# A minibinder for an Enterobacterales DUF2787 domain-containing protein

Target sequence: MNIIRQEGLSMPVSQELINIILAELSKKPPVKPNIRAVTLLFKDINYSAENGGFHPVEIRLITRNDEWYFDYITDFKYMGADPELEKEIDISWSQRYVFLSYAGDLPPGEGRDIFALWQRNFVHYHFLNIYTLTVMWES

Starting binder: MTRGELLVLLFDYAQQNQLGVSEEEVEAYFDRVADEVDFDGAPEEFRRILASFKSSMLAAARARQ

In silico complex, binder last:
Amino acid sequence: MNIIRQEGLSMPVSQELINIILAELSKKPPVKPNIRAVTLLFKDINYSAENGGFHPVEIRLITRNDEWYFDYITDFKYMGADPELEKEIDISWSQRYVFLSYAGDLPPGEGRDIFALWQRNFVHYHFLNIYTLTVMWES
Amino acid sequence: MTRGELLVLLFDYAQQNQLGVSEEEVEAYFDRVADEVDFDGAPEEFRRILASFKSSMLAAARARQ
Repeated sequence: MNIIRQEGLSMPVSQELINIILAELSKKPPVKPNIRAVTLLFKDINYSAENGGFHPVEIRLITRNDEWYFDYITDFKYMGADPELEKEIDISWSQRYVFLSYAGDLPPGEGRDIFALWQRNFVHYHFLNIYTLTVMWES
Repeated sequence: MTRGELLVLLFDYAQQNQLGVSEEEVEAYFDRVADEVDFDGAPEEFRRILASFKSSMLAAARARQ
């Protein structure tokens, strides 16, 4: 995998974030043939509703016709009186969907500036080594 | 990391952790510590800065009660 296509939404993924994804996948290559998808889960192991911390991030890529595409990028936050992890930001290229928990569903052409800022902060947190990364390949 | 990037990161960290602090409080903290920060420092040093920031903001919040 050396190119990840962004079809479905006009929500640009920065080159810095793409480089992170490619680097982390190269460290943990698949062991099975016929891979159809991969999920990267970035977790702060100390994040809890009680103590706070860094919100977990899930990035999923899918393959179609031997090409790789962004499926979604989602972060999560504990919410509610009996707190549960719920989607805070959800960008889905496959479903053509943009969600921000404080604003709700957005038209696909909106939210670019918020997503750009979110990505910049995420890239900094990644380079601060605060996440534990899990890579899950799917056959 | 630049000085401006760290300040923006502190704002984001405060929001993610729901620290309940104003922009002015974050800026005041930053002004107190920024001259001591090695902006070319190791990731561990920046993680410690975030942890110290969180502790300071939580202590400030308790003092207001």

Every structure here, and every gain, loss or tie in binding, is a computed estimate rather than a measurement.

## Facing the target's G53 and L128

The first candidate carried N17H/R47K and was predicted to bind far less readily than the starting design. In binder helix 1, N17 had rested on the target's G53 and hydrogen-bonded to its backbone. In helix 3, R47 had bonded to the backbone of target L128 and lain against L128 and I130. The candidate could not be placed reliably, so neither swap could be singled out.

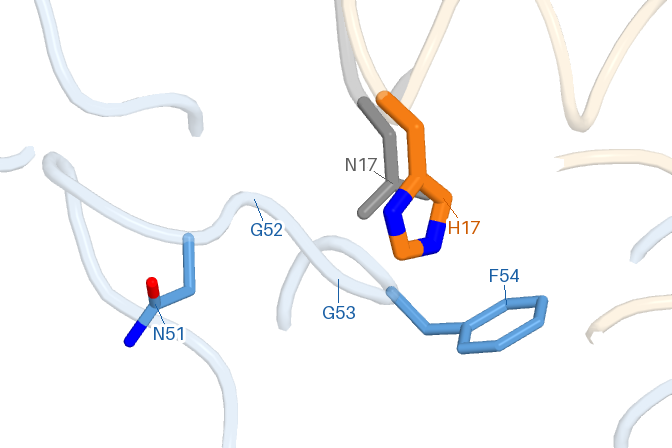
N17H beside target N51, G52, G53 and F54, with the old side chain gray, the new one orange and target residues blue. Throughout, dashed lines are the polar contacts of just the one model drawn; only those that persist from model to model count as bonds in the text.

L50F left the complex's predicted stability about unchanged. In helix 3, leucine had touched target F54, and the larger ring also reached Y125 and L128. Neighboring hydrogen bonds shifted as well, and the extra hydrophobic contact brought no net benefit. The starting design remained the incumbent.

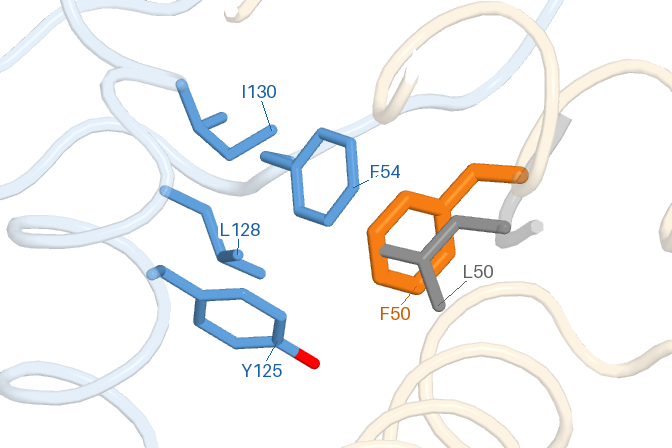
L50F among target F54, Y125, L128 and I130.

Against the incumbent, R47K alone roughly tied on predicted binding and was not kept. Lysine still touched target I130 but gave up arginine's contact and hydrogen bond with L128. That bond therefore seemed dispensable, which pointed to N17H, alone or in combination, as the first candidate's problem.

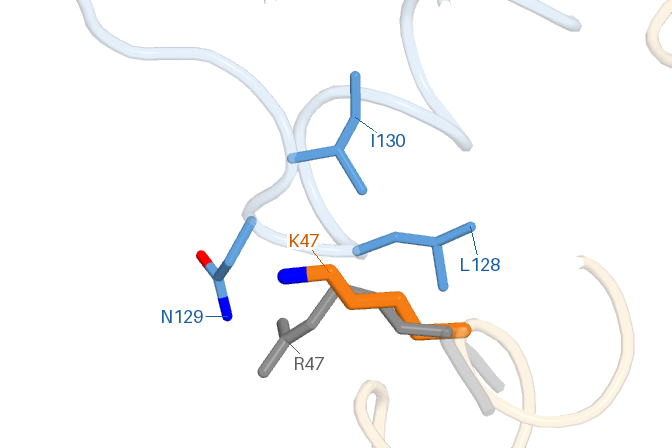
R47K near target L128, N129 and I130.

## Along the target's helix

The V8F/L9E variant was expected to bind far worse, and no dependable complex emerged. Binder V8 had only grazed target L117 and N121, whereas L9 had nestled against N121, H124 and Y125. Burying a charge in leucine's place could be costly, although the bulky phenylalanine may also have contributed.

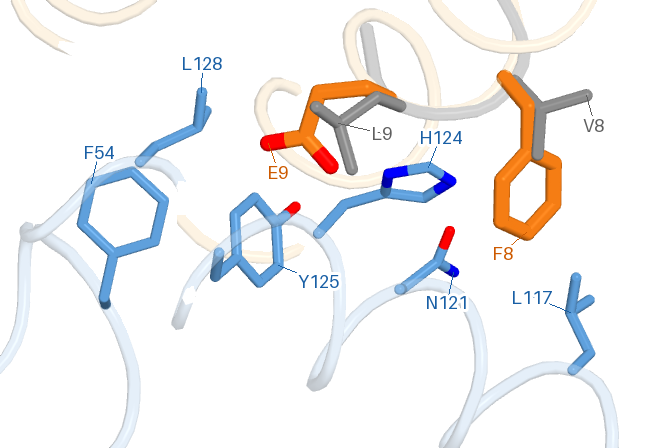
V8F/L9E overlaid on the incumbent's pose, near target L117, N121, H124 and Y125.

With L9I alone, the predicted grip loosened sharply, again without a trustworthy placement. Isoleucine is as hydrophobic as leucine but branches closer to the backbone. The surface formed by target N121, H124 and Y125 thus appeared to select for shape as well as oiliness.

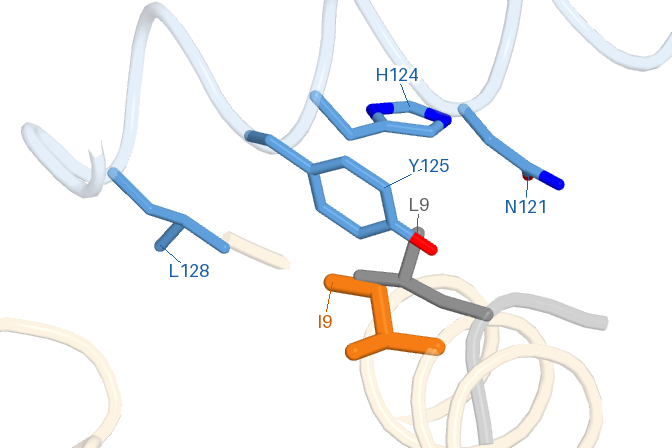
L9I beside target N121, H124, Y125 and L128.

Carrying V8N/F39Y, the binder was predicted to bind more readily and became the incumbent. N8 settled against target L117, which valine had hardly reached, while loop position 39 made no lasting target contact with either ring. Binder E5 now leaned on target R120 and hydrogen-bonded to H124, and binder P43 reached target F127, though D12 lost its bond to target N121. The fit seemed to have adjusted broadly, and neither swap could take sole credit.

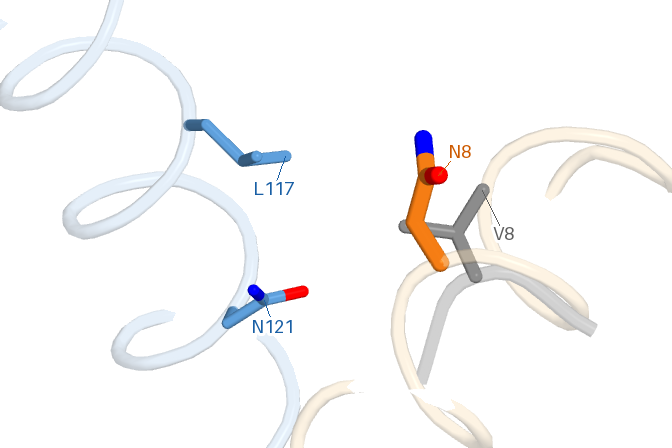
V8N beside target L117 and N121.

## Helix 1 and the target's G53 loop

E5D/N17F was computed to destabilize the complex severely, leaving no credible binding arrangement. Aspartate shortened the side chain that had reached target R120 and H124, while phenylalanine could not make N17's hydrogen bond to target G53. Either change might have mattered.

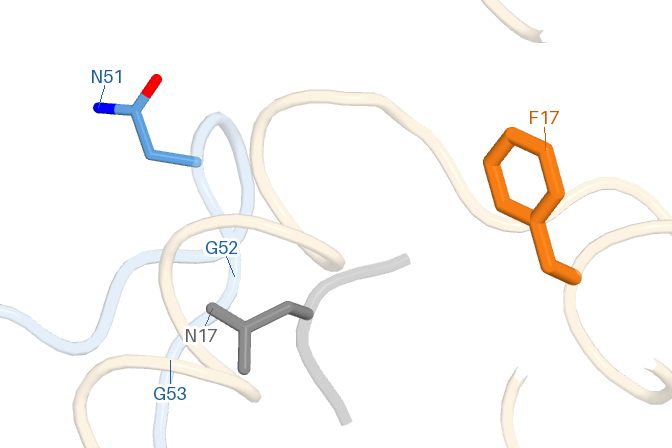
N17F overlaid on the incumbent's pose, near target N51, G52 and G53.

Against the incumbent, Q16Y/R47N lost on predicted binding by a wide margin. Binder Q16 had lain on target H55, bonding to its backbone through the side chain and to G53 through the main chain. R47 had bonded to target L128. The new placement was uncertain, but a rigid tyrosine would plausibly struggle to reproduce glutamine's fit, and asparagine has much less reach than arginine.

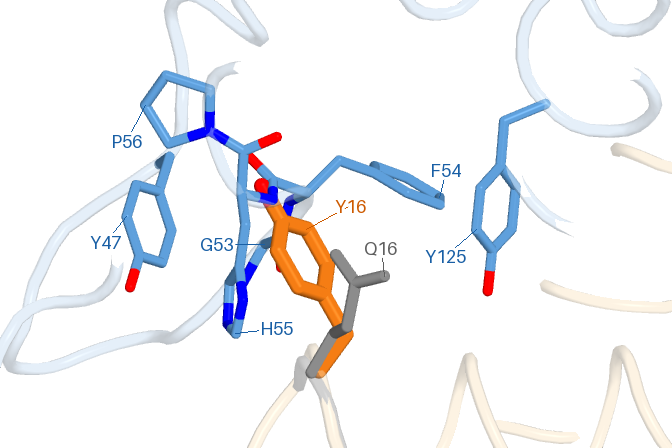
Q16Y overlaid on the incumbent's pose, near target G53, F54, H55 and Y125.

The N17F variant, with no accompanying swap, was predicted to bind far worse and also lacked a reliable pose. In this incumbent, replacing the asparagine that bonded to target G53 with an aromatic ring was enough to upset the prediction. E5D was therefore not needed to explain the earlier pair's loss.

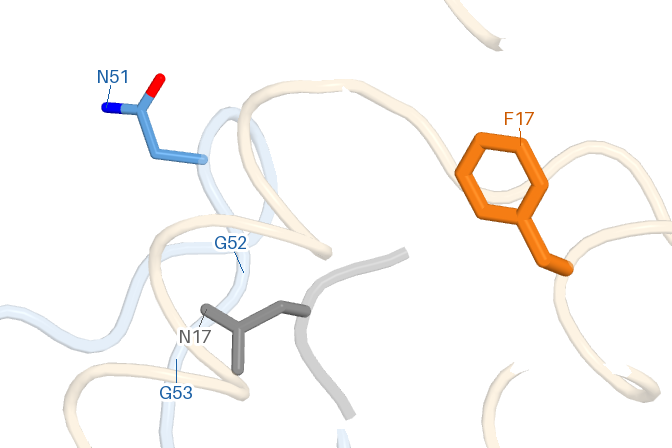
N17F alone, overlaid on the incumbent's pose beside target N51, G52 and G53.

The modelled grip of Y13M/Q15H loosened greatly, and the binder moved to a different pose. Y13 had sat against target F54, with its backbone bonded to Y125, but methionine held no lasting contact. Binder position 15 went from brushing target E88 to brushing W118, N121 and Y125. Losing the tyrosine ring may have removed an anchor, though the swaps were not separated.

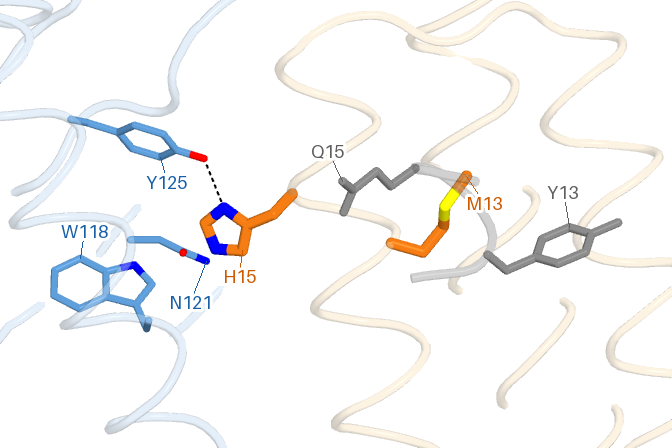
Y13M/Q15H near target W118, N121 and Y125, with the old binder laid onto the new pose.

With Q16T/N17L, the binder was expected to bind far less readily and found no convincing position. Both side chains that bonded to the target's backbone at G53 and H55 had been replaced. Threonine is shorter than glutamine and leucine has no polar group, so the hold on this loop may have suffered.

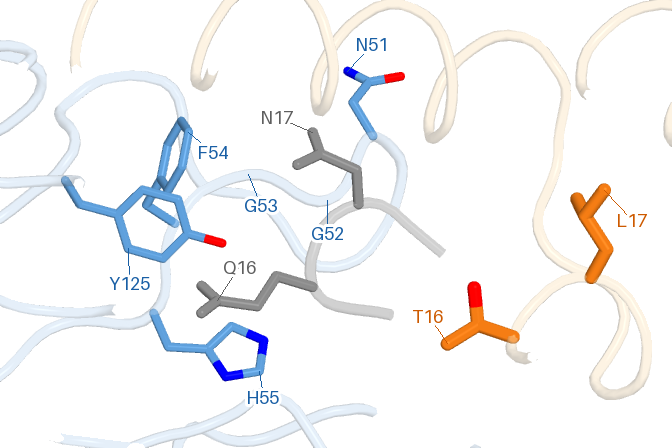
Q16T/N17L overlaid on the incumbent's pose, near target G53, F54 and H55.

N17Y/R47W strongly destabilized the predicted complex. Large aromatics replaced the polar side chains that had bonded to target G53 and L128. Without a dependable structure, crowding could not be told apart from lost bonding, but the result echoed N17F in the same incumbent.

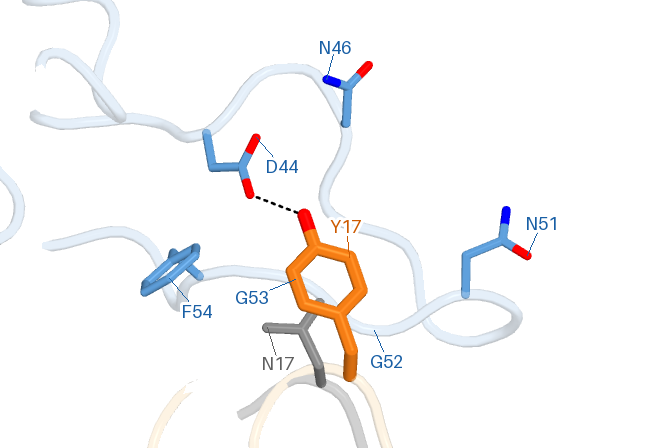
N17Y near target D44, N51, G52, G53 and F54.

## Across the binder's contact face

D12Q/R47A lost heavily to the incumbent on computed binding, and its placement was unresolved. Binder D12 had fitted against target N121 and Y125 and hydrogen-bonded to Y125. Glutamine added length and removed the charge, while alanine stripped away R47's reach to target L128. The loss could not be divided between them.

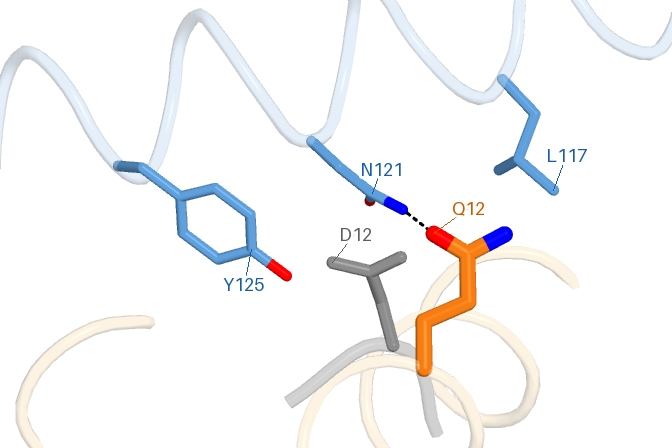
D12Q beside target L117, N121 and Y125.

The E5D/F11L variant was predicted to bind better and took over as the incumbent. Where glutamate had touched target R120 and bonded to H124, aspartate lay against both and formed a salt bridge with R120. The shorter acid may have positioned its charge better. Binder position 11, also in helix 1, had no persistent target contact before or after, but F11L could still have shared in the gain.

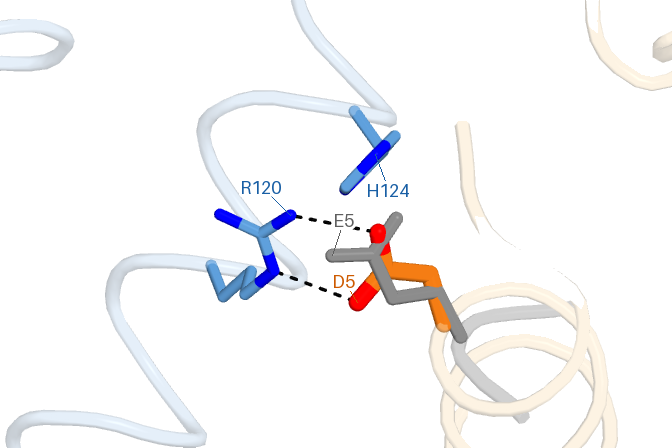
E5D beside target R120 and H124.

For M1G/L50W, the predicted grip loosened drastically, with no reliable complex to inspect. Glycine removed the N-terminal side chain that had rested on target H124. Binder L50 by now only skimmed target L128, and tryptophan may have been too large there, even though phenylalanine had been tolerated in the starting design.

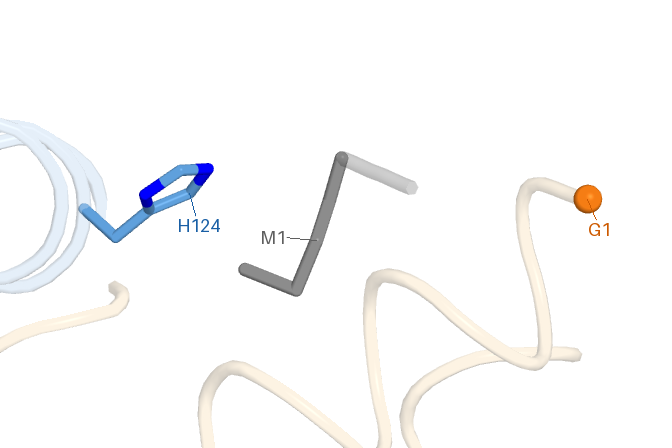
M1G overlaid on the incumbent's pose, beside target H124.

Given N17F, the E5D/F11L-bearing incumbent was now predicted to bind more readily, and the swap was kept. The ring gave up asparagine's hydrogen bond but lay against both target G53 and F54, plausibly gaining hydrophobic contact. This candidate differed from the earlier E5D/N17F candidate only by F11L, so a residue outside the interface changed the prediction. The contacts did not explain how, although an effect on the binder's own packing was possible.

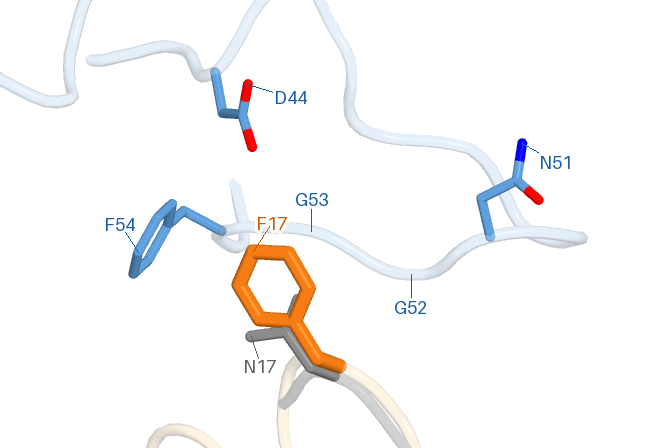
N17F among target D44, N51, G52, G53 and F54.

Y13W was computed to destabilize the complex greatly. Tyrosine had contacted target F54 and made a backbone hydrogen bond to Y125. Tryptophan touched F54, Y125 and L128 and also bonded to Y125, so the contacts did not account for the loss. A more extensive interface was no guarantee of better predicted binding.

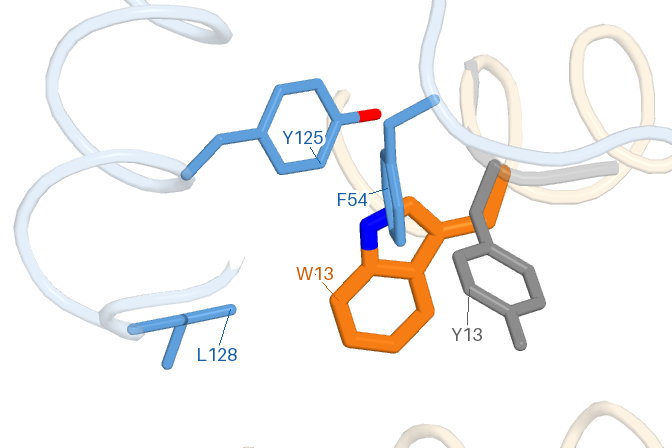
Y13W among target F54, Y125 and L128.

Against the incumbent, L9V/Q16N lost on modelled binding by a large margin and could not be positioned with confidence. Both swaps shortened a binder side chain, one facing target N121, H124 and Y125 and the other facing H55. Reduced reach was a plausible cause, and valine also shares the early branching of isoleucine.

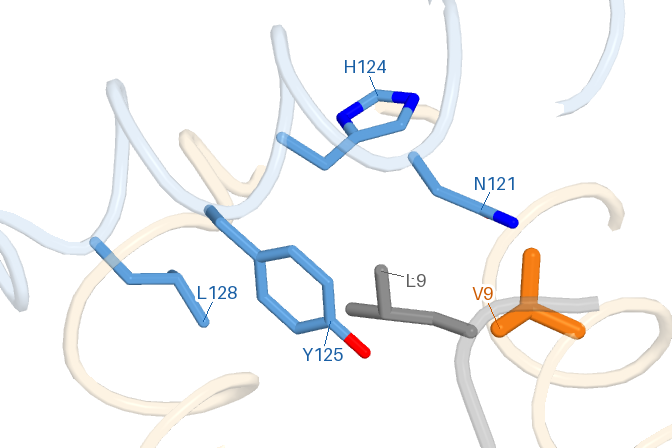
L9V overlaid on the incumbent's pose, near target N121, H124, Y125 and L128.

## The whole interface

The best design carried E5D/V8N/F11L/N17F/F39Y. It was predicted to bind far better than the start, with a confidently modelled interface.

Final binder: MTRGDLLNLLLDYAQQFQLGVSEEEVEAYFDRVADEVDYDGAPEEFRRILASFKSSMLAAARARQ

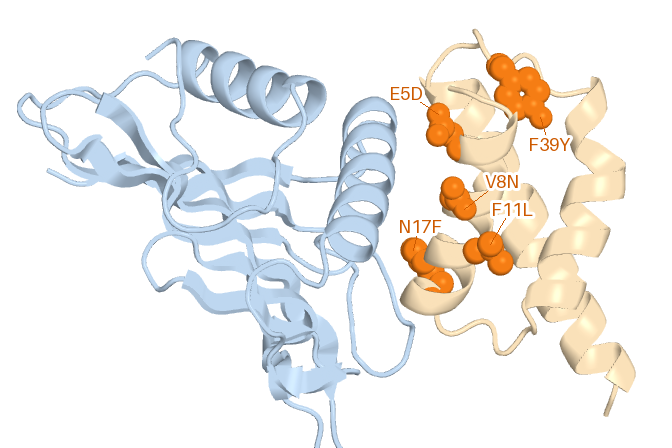
The final complex, with the target pale blue, the binder pale orange and side chains that differ from the start as orange spheres.

The predictions favored a binder whose first helix spanned the target's L117–Y125 stretch and its G53–H55 loop. Along the target helix, that meant a short acid at binder position 5 for R120 and H124, asparagine at 8 against L117, leucine at 9 against N121, H124 and Y125, and aspartate at 12 bonding to Y125. Binder M1 also rested on target H124. Leucine 9 had the most direct support, since the other preferences came from paired swaps.

Toward the target loop, the predictions favored tyrosine at binder position 13 against F54 and glutamine at 16 bonding to H55, while binder Q18 bonded to the backbone of target A49. Phenylalanine at 17 covered G53 and F54, but was favored only once E5D/F11L was present. In binder helix 3, P43 and F46 supplied hydrophobic contact with target F127 and L128. R47 bonded to L128, though lysine at 47 and phenylalanine at 50 were each neutral in the starting design.

The predictions argued against isoleucine at 9 and tryptophan at 13, and, less directly, against a charged or smaller residue at 9 and replacements for Q16. They also cautioned against judging a swap by its added contacts, or assuming that its effect would carry over to a different incumbent.